A phenylalanine sat in a loop on the target's surface, offering a large aromatic ring just ahead of a short strand. Nearby lay a helix bearing both charged and greasy side chains. The protein was bacterial TsaE, which takes part in making the tRNA modification threonylcarbamoyladenosine, and its partner was an 83-residue minibinder. Every structure and every effect on binding described here was calculated, and none was measured.

Target sequence: MTITTHSAEKTKRVAADLAKTLRGGEVIALEGELGAGKTTFTQGLCEALGVTDTVTSPTFAIMNVYQGRFRVVHLDVYRLKSTREIAMLGLEDYLGAKDTVTLIEWPGAVDGVEWKPNATVRLASLSATDRTIEIDYGNGGRAVSTDDGDDGGTDALA

Starting binder: NEEEEKFYAEAVEVLAEQLKEMQGADEVRMFAIYENGKITAFLLVTLDEDMKLYEVKNTEAYVEDGEVKAKAELKLIKEDKNQ

The two are predicted to dock like this:
């Protein structure tokens, strides 16, 4: 599914429509170059889930946690260099947790990682005002099976 | 606020360099966890033959002679030996 948007407000509406499909446990991959609208999309998704706090994309952030209808865990893995760092930081522990929706920005930054997203959102800039948003549903679509073995039980940051 | 967060991020970078020297690590990398728009944790990952994860706690930072100085408690969270 591909949608063209002409404003940040329209991009947020696309994100809100995706939010309506969420049941908890989904992993959503966000792809796109800097300035393609990933932060705007994330803001729209979080707003639709009832998050009232400011949604940002700070340079040092590895993880942003928000609370709305679900716990929203936004991972930005751009600065990571290896699967060992992902494991060390325990980032995979959040995936598939029933009360959690996980957003992964830059999912391809580290070779050899299998995030197994329920949906991949690809944002691209067509012009100064226009974006395309492509949403591909992965294997399993909206129904993430708990028999994937990841229930997010380990807290590596405690 | 953003300026205060930048100051503490700089302070943790100073701590990272100190940790690198003390441990003899090849590299120390800093990460932050945000909750509801605020930093709630700084993490340091040491990279050598072994990989270690620390949480930075109780950071005290100040400026002395135009330089950021810092001290903090480092809590070892995890260690992974590279084979």
């Amino acid at each position: 599914m591909t949608i063209t948007t002409h404003s940040a407000e329209k991009t947020k509406r696309v994100a809100a429509d995706l939010a309506k499909t969420l049941r908890g446990g989904e992993v959503i991959a966000l792809e796109g170059e800097l300035g393609a609208g990933k932060t705007t999309f994330t803001q729209g998704l979080c707003e639709a889930l009832g998050v009232t706090d400011t949604v940002t994309s700070p340079t040092f952030a590895i993880m942003n946690v928000y609370q709305g209808r679900f716990r929203v865990v936004h991972l930005d893995v751009y600065r990571l260099k290896s699967t060992r760092e992902i494991a060390m930081l325990g980032l995979e522990d959040y995936l598939g947790a029933k009360d959690t929706v996980t957003l992964i920005e830059w999912p391809g930054a580290v070779d050899g990682v299998e995030w197994k997203p329920n949906a991949t959102v690809r944002l691209a800039s067509l012009s100064a005002t226009d974006r395309t948003i492509e949403i591909d549903y992965g294997n399993g679509g909206r129904a993430v099976s708990t028999d994937d073995g990841d229930d997010g039980g380990t807290d590596a940051l405690a | 606020n953003e300026e205060e967060e930048k100051f503490y991020a700089e302070a943790v970078e100073v701590l990272a360099e100190q940790l690198k020297e003390m441990q003899g690590a090849d590299e120390v990398r800093m990460f932050a966890i945000y909750e509801n728009g605020k930093i709630t944790a700084f993490l340091l990952v040491t990279l050598d033959e072994d990989m270690k994860l620390y949480e930075v706690k109780n950071t005290e930072a100040y400026v002395e002679d135009g330089e950021v100085k810092a001290k903090a408690e480092l809590k070892l969270i995890k260690e992974d030996k590279n084979q």

That phenylalanine was the target's F60. In the starting model, the binder's first strand paired with the target backbone from F60 to V65, while its later strands met the target helix around R84, E85 and M88. Each variant was compared with the current lead, initially this starting design.

The first swap, A9E in the binder's helix, left predicted affinity about the same. Alanine had rested against the target's F60, and glutamate did too, perhaps using its carbon stem while its charge stayed in water. The swap was not kept.

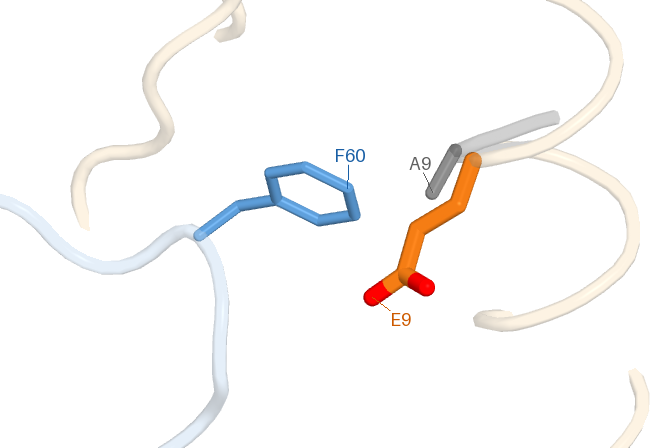
A9E beside the target's F60, with the old side chain in gray, the new one in orange and the target in blue. The close-ups each come from a single predicted structure, whose polar contacts are dashed; the text goes by what most predictions agree on, which may be fewer bonds.

With I33L/Y34F/L53P, computed binding went down sharply. In the binder's first strand, I33 had touched the target's M63, and Y34 had lain against P58, A61 and N64 while pairing with the target backbone. The binder's L53, in its third strand, had met the target's M88. The variant could not be placed reliably, so its new contacts were unknown. Proline lacks the amide hydrogen that sheets use, making it a plausible but unproven culprit.

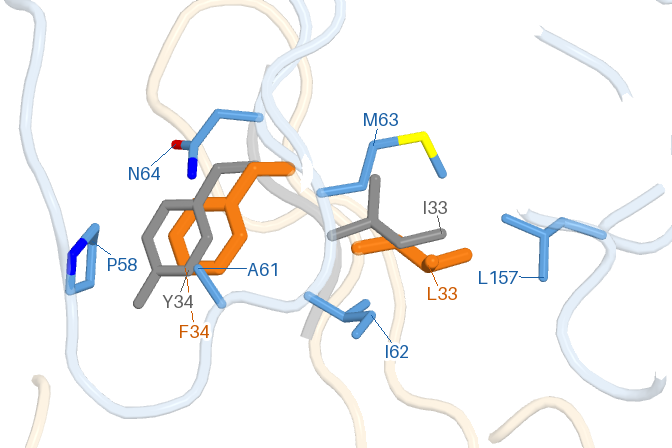
Y34F and I33L near the target's P58, A61, M63 and N64, with the variant laid onto the earlier design's pose.

F31V/L43W/N82D gave a far lower predicted affinity and no dependable binding position. The binder's F31 had filled a hydrophobic patch formed by the target's I62, L80 and L89, which valine may have been too short to reach. Tryptophan also added bulk to the second strand, where L43 had only grazed the target's L89. The binder's loop residue N82 had made no lasting contact.

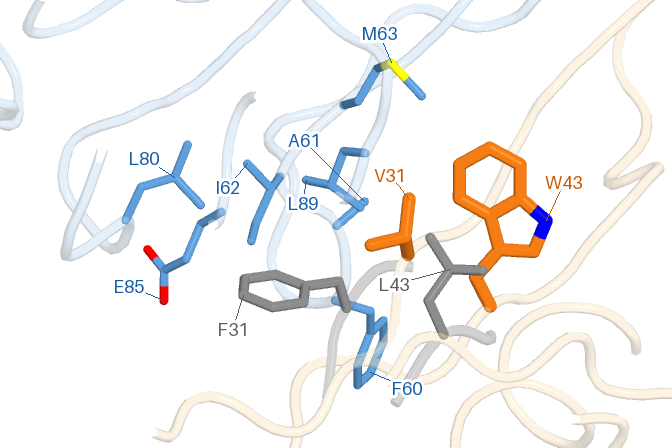
F31V and L43W with the target's I62, L80, E85 and L89.

Next came F31V/Y34M/E79G/D80Y, and predicted affinity decreased steeply, with the pose again uncertain. The binder gave up both aromatic rings at 31 and 34, along with D80's salt bridge to the target's R84. Its E79 had merely brushed the target's M88, but glycine could have loosened that fourth strand. The repeat of F31V cast suspicion on valine without isolating it.

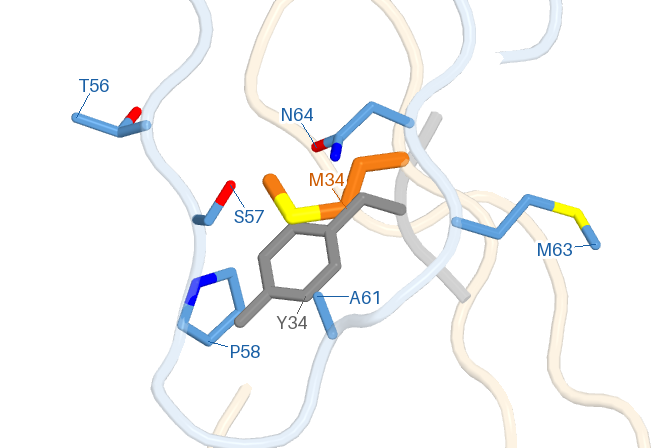
Y34M near the target's P58, A61, M63 and N64.

For F31Y/L43F/E79M, computed binding went down. Tyrosine retained the contacts with the target's I62, L80 and L89 and added a hydrogen bond to E85. The binder's F43 pressed more fully against the target's L89, while M79 made no steady contact. Elsewhere, the binder's F42 reached the target's F60, but M30 lost a backbone hydrogen bond to the target's R79. These mostly favorable contacts did not explain the decline, and the starting design remained the current lead.

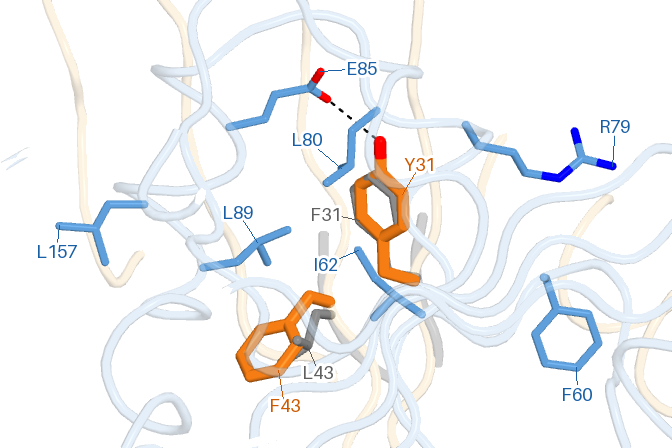
F31Y and L43F among the target's I62, L80, E85 and L89.

Y34Q/N36R/E49G increased predicted affinity. Glutamine kept the backbone pairing with the target's M63 and V65, left P58, and hydrogen-bonded to N64, a natural match between two amides. In the following loop, arginine added a salt bridge to the target's D53, which asparagine had simply touched. In the third strand, E49 had hardly met the target's R84, whereas glycine bonded to it through the backbone.

The binder's F31 also shifted from the target's L89 toward R79, and its L53 lost touch with M88. The new polar bonds probably outweighed such losses, though no single swap could be credited. All three were carried into the current lead.

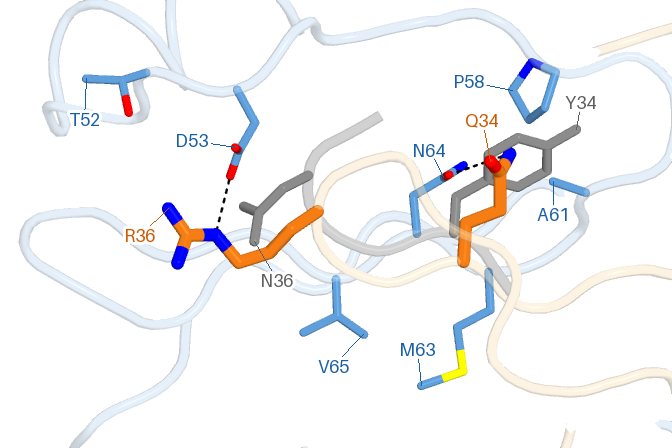
Y34Q and N36R with the target's D53, A61, M63, N64 and V65.

After M51K, in the binder's third strand, predicted affinity was essentially unchanged. Methionine had lain across the target's R84, E85 and M88. Lysine kept R84 and M88, suggesting that a long, flexible chain could serve here even with a charged tip. Contacts shifted elsewhere without net benefit, and methionine stayed.

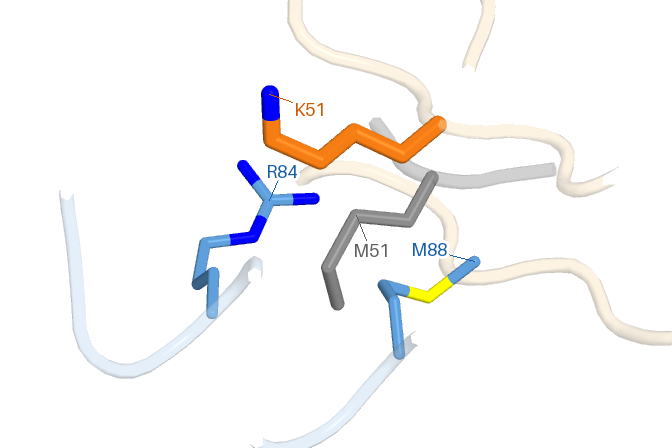
M51K against the target's R84 and M88, with the old binder laid onto the new pose.

A32M left computed binding level. Like alanine, methionine paired with the backbone of the target's F60 and I62 and touched F60 and A61, although the binder's Q34 lost its bond to the target's N64. This first-strand position seemed to work largely through its backbone, and the swap was dropped.

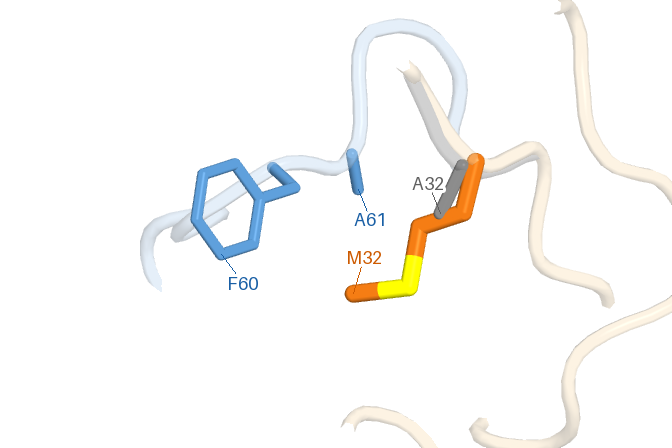
A32M beside the target's F60 and A61.

Predicted affinity was lower for A32L/R36F/K78A/D80Q. Leucine still touched the target's F60 and A61 but lost the backbone bond to F60. Phenylalanine abandoned the target's D53 for Q67. In the binder's fourth strand, alanine gave up K78's hydrogen bond to the backbone of the target's A87 and most of its contact with M88, while glutamine reduced the R84 salt bridge to a hydrogen bond. Removing so much charge pairing was a likely cost.

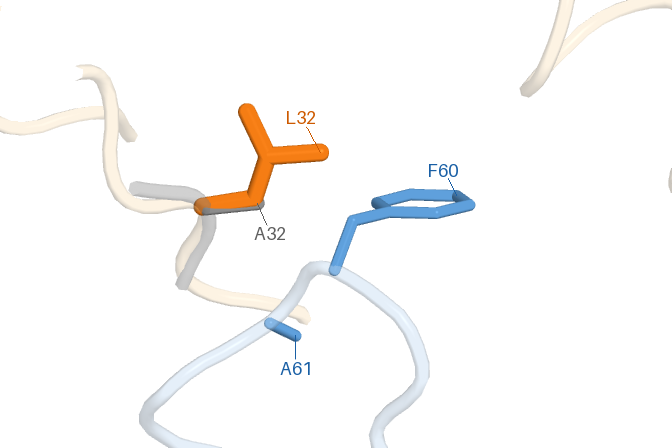
A32L next to the target's F60 and A61.

Under E35L/L43A/M51F, predicted affinity decreased. Leucine met the target's V65 much as glutamate had. The binder's L43, which now leaned on the target's M88, became an alanine that only skimmed L89. Phenylalanine at 51 touched the target's M88 and L89 but let go of R84 and E85. Thinner coverage of that helix may have been responsible, and the current lead stood.

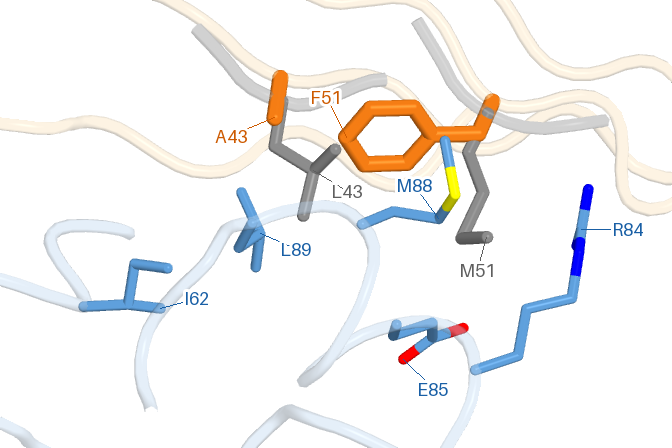
M51F and L43A with the target's R84, E85, M88 and L89.

The single swap V45I made computed binding go up. Both side chains, in the binder's second strand, rested against the target's E85. Isoleucine keeps valine's strand-friendly branching and adds a carbon, so it may have fitted the glutamate's stem more snugly. The binder's E5 also gained contact with the target's T54, while Q34 slipped off A61. I45 joined the current lead.

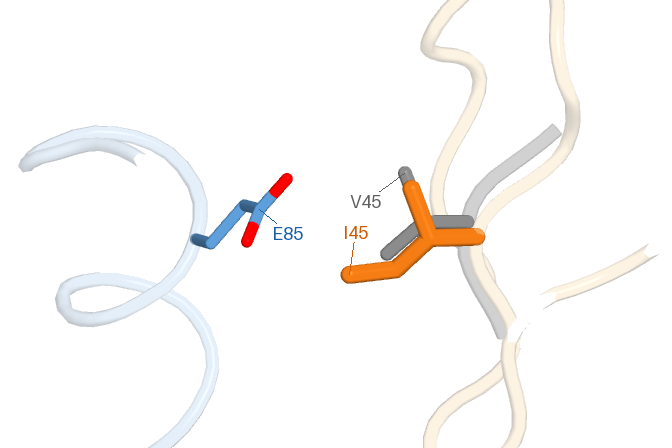
V45I against the target's E85.

With A32I/R36Y/M51Y/D80Y, predicted affinity was much lower. Isoleucine at 32 and tyrosine at 51 preserved their predecessors' contacts. Tyrosine at 36, however, left the target's D53 for Y66 and Q67, and tyrosine at 80 traded the R84 salt bridge for a hydrogen bond and contact with R84 and M88. The binder's G49 and N82 also lost the target's R84, and V12 lost F60. Bulky rings were apparently poor substitutes for the charged residues, though the four swaps could not be separated.

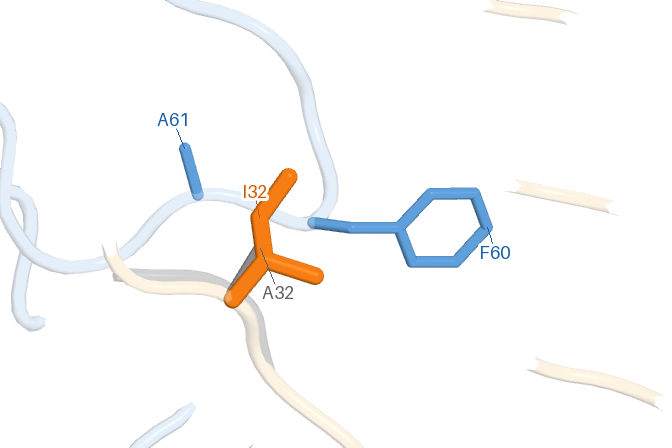
A32I alongside the target's F60 and A61.

M30L made no appreciable difference to computed binding. Leucine, in the binder's first strand, sat more firmly against the target's F60, which methionine by now scarcely reached. Extra contact with the ring was not enough in itself, and the swap was set aside.

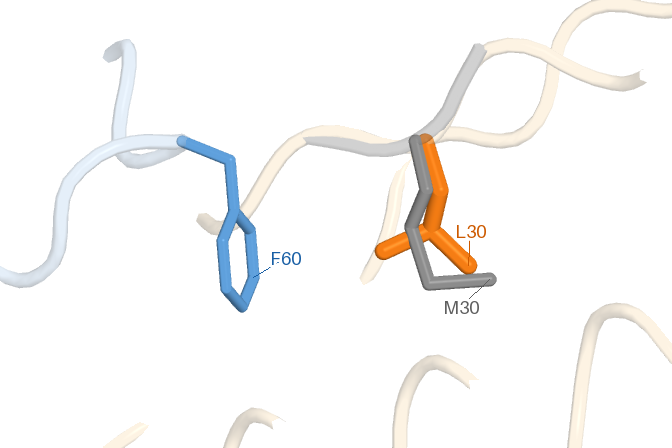
M30L near the target's F60.

For V12L/I45M/K52E, predicted affinity decreased greatly. In the binder's helix, leucine largely lost valine's contact with the target's F60, and E5 came away from T54. Methionine still touched the target's E85 but lacked isoleucine's branching. Position 52 remained marginal to the target's M88 despite its reversed charge. A displaced binder helix might have contributed, but these modest changes did not account well for so large a fall.

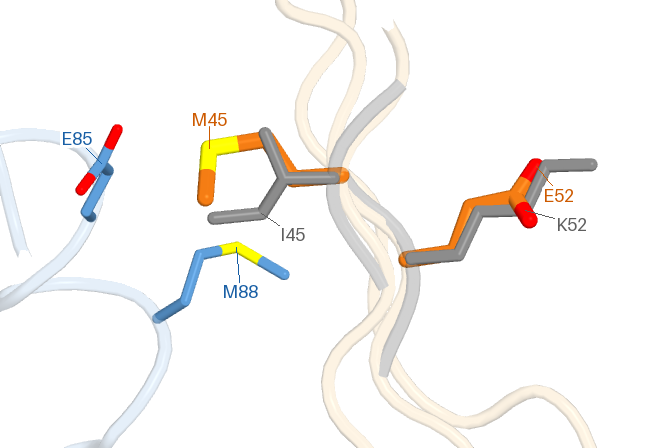
I45M and K52E with the target's E85 and M88.

F31Y/G37E/L47D/T59I gave a higher predicted affinity. Tyrosine held the same target residues as phenylalanine: I62, R79 and L80. In a binder loop, where glycine had made no steady contact, E37 touched the target's D53 and T54 and hydrogen-bonded to the T54 backbone, despite the like charge of D53. The binder's positions 47 and 59 stayed clear of the target. Its helix also settled differently, with E5 leaving the target's T54 for P58 and Y8 meeting F60.

Since F31Y had appeared earlier in a losing variant, the new loop contacts were a tempting explanation, though an untested one. All four swaps were kept.

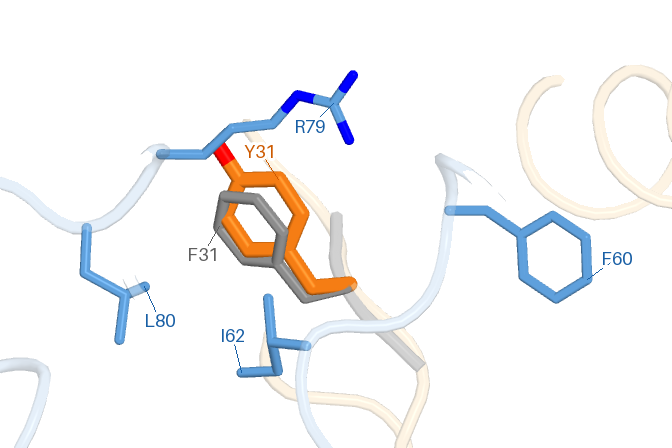
F31Y among the target's F60, I62, R79 and L80.

That variant was the best overall, carrying F31Y/Y34Q/N36R/G37E/V45I/L47D/E49G/T59I. Its predicted affinity was far higher than the starting design's, and its interface was modelled with confidence.

Final binder: NEEEEKFYAEAVEVLAEQLKEMQGADEVRMYAIQEREKITAFLLITDDGDMKLYEVKNIEAYVEDGEVKAKAELKLIKEDKNQ

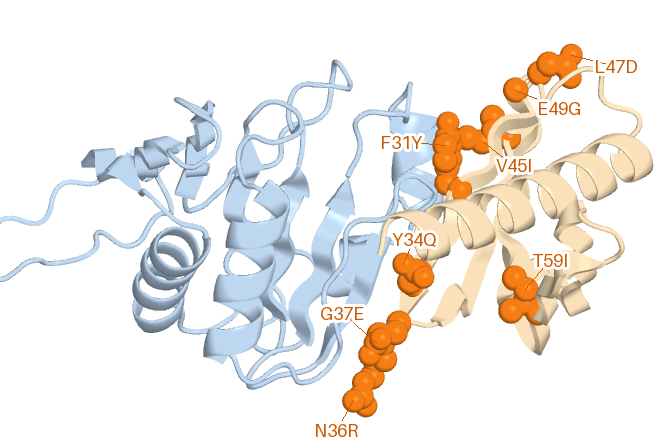
The final complex, with the target in pale blue, the binder in pale orange and side chains that differ from the start as orange spheres.

The predictions favored a binder whose positions 32, 34 and 36 paired with the target backbone from F60 to V65, with Y8, V12, A32 and I39 around the F60 ring. They favored an aromatic residue at 31 for the target's I62 and L80, glutamine at 34 for N64, arginine at 36 for D53, and glutamate at 37 reaching T54. Along the target's helix, they favored leucine at 43, isoleucine at 45, glycine at 49 and a flexible chain at 51, with R29 and D80 pairing with the target's E85 and R84, and K78 reaching A87. Only I45 showed a predicted gain on its own.

The changes to avoid, all judged from combined swaps, were valine at 31, proline in a strand, aromatic rings at 36, 43 or 51, and loss of the negative charge at 80.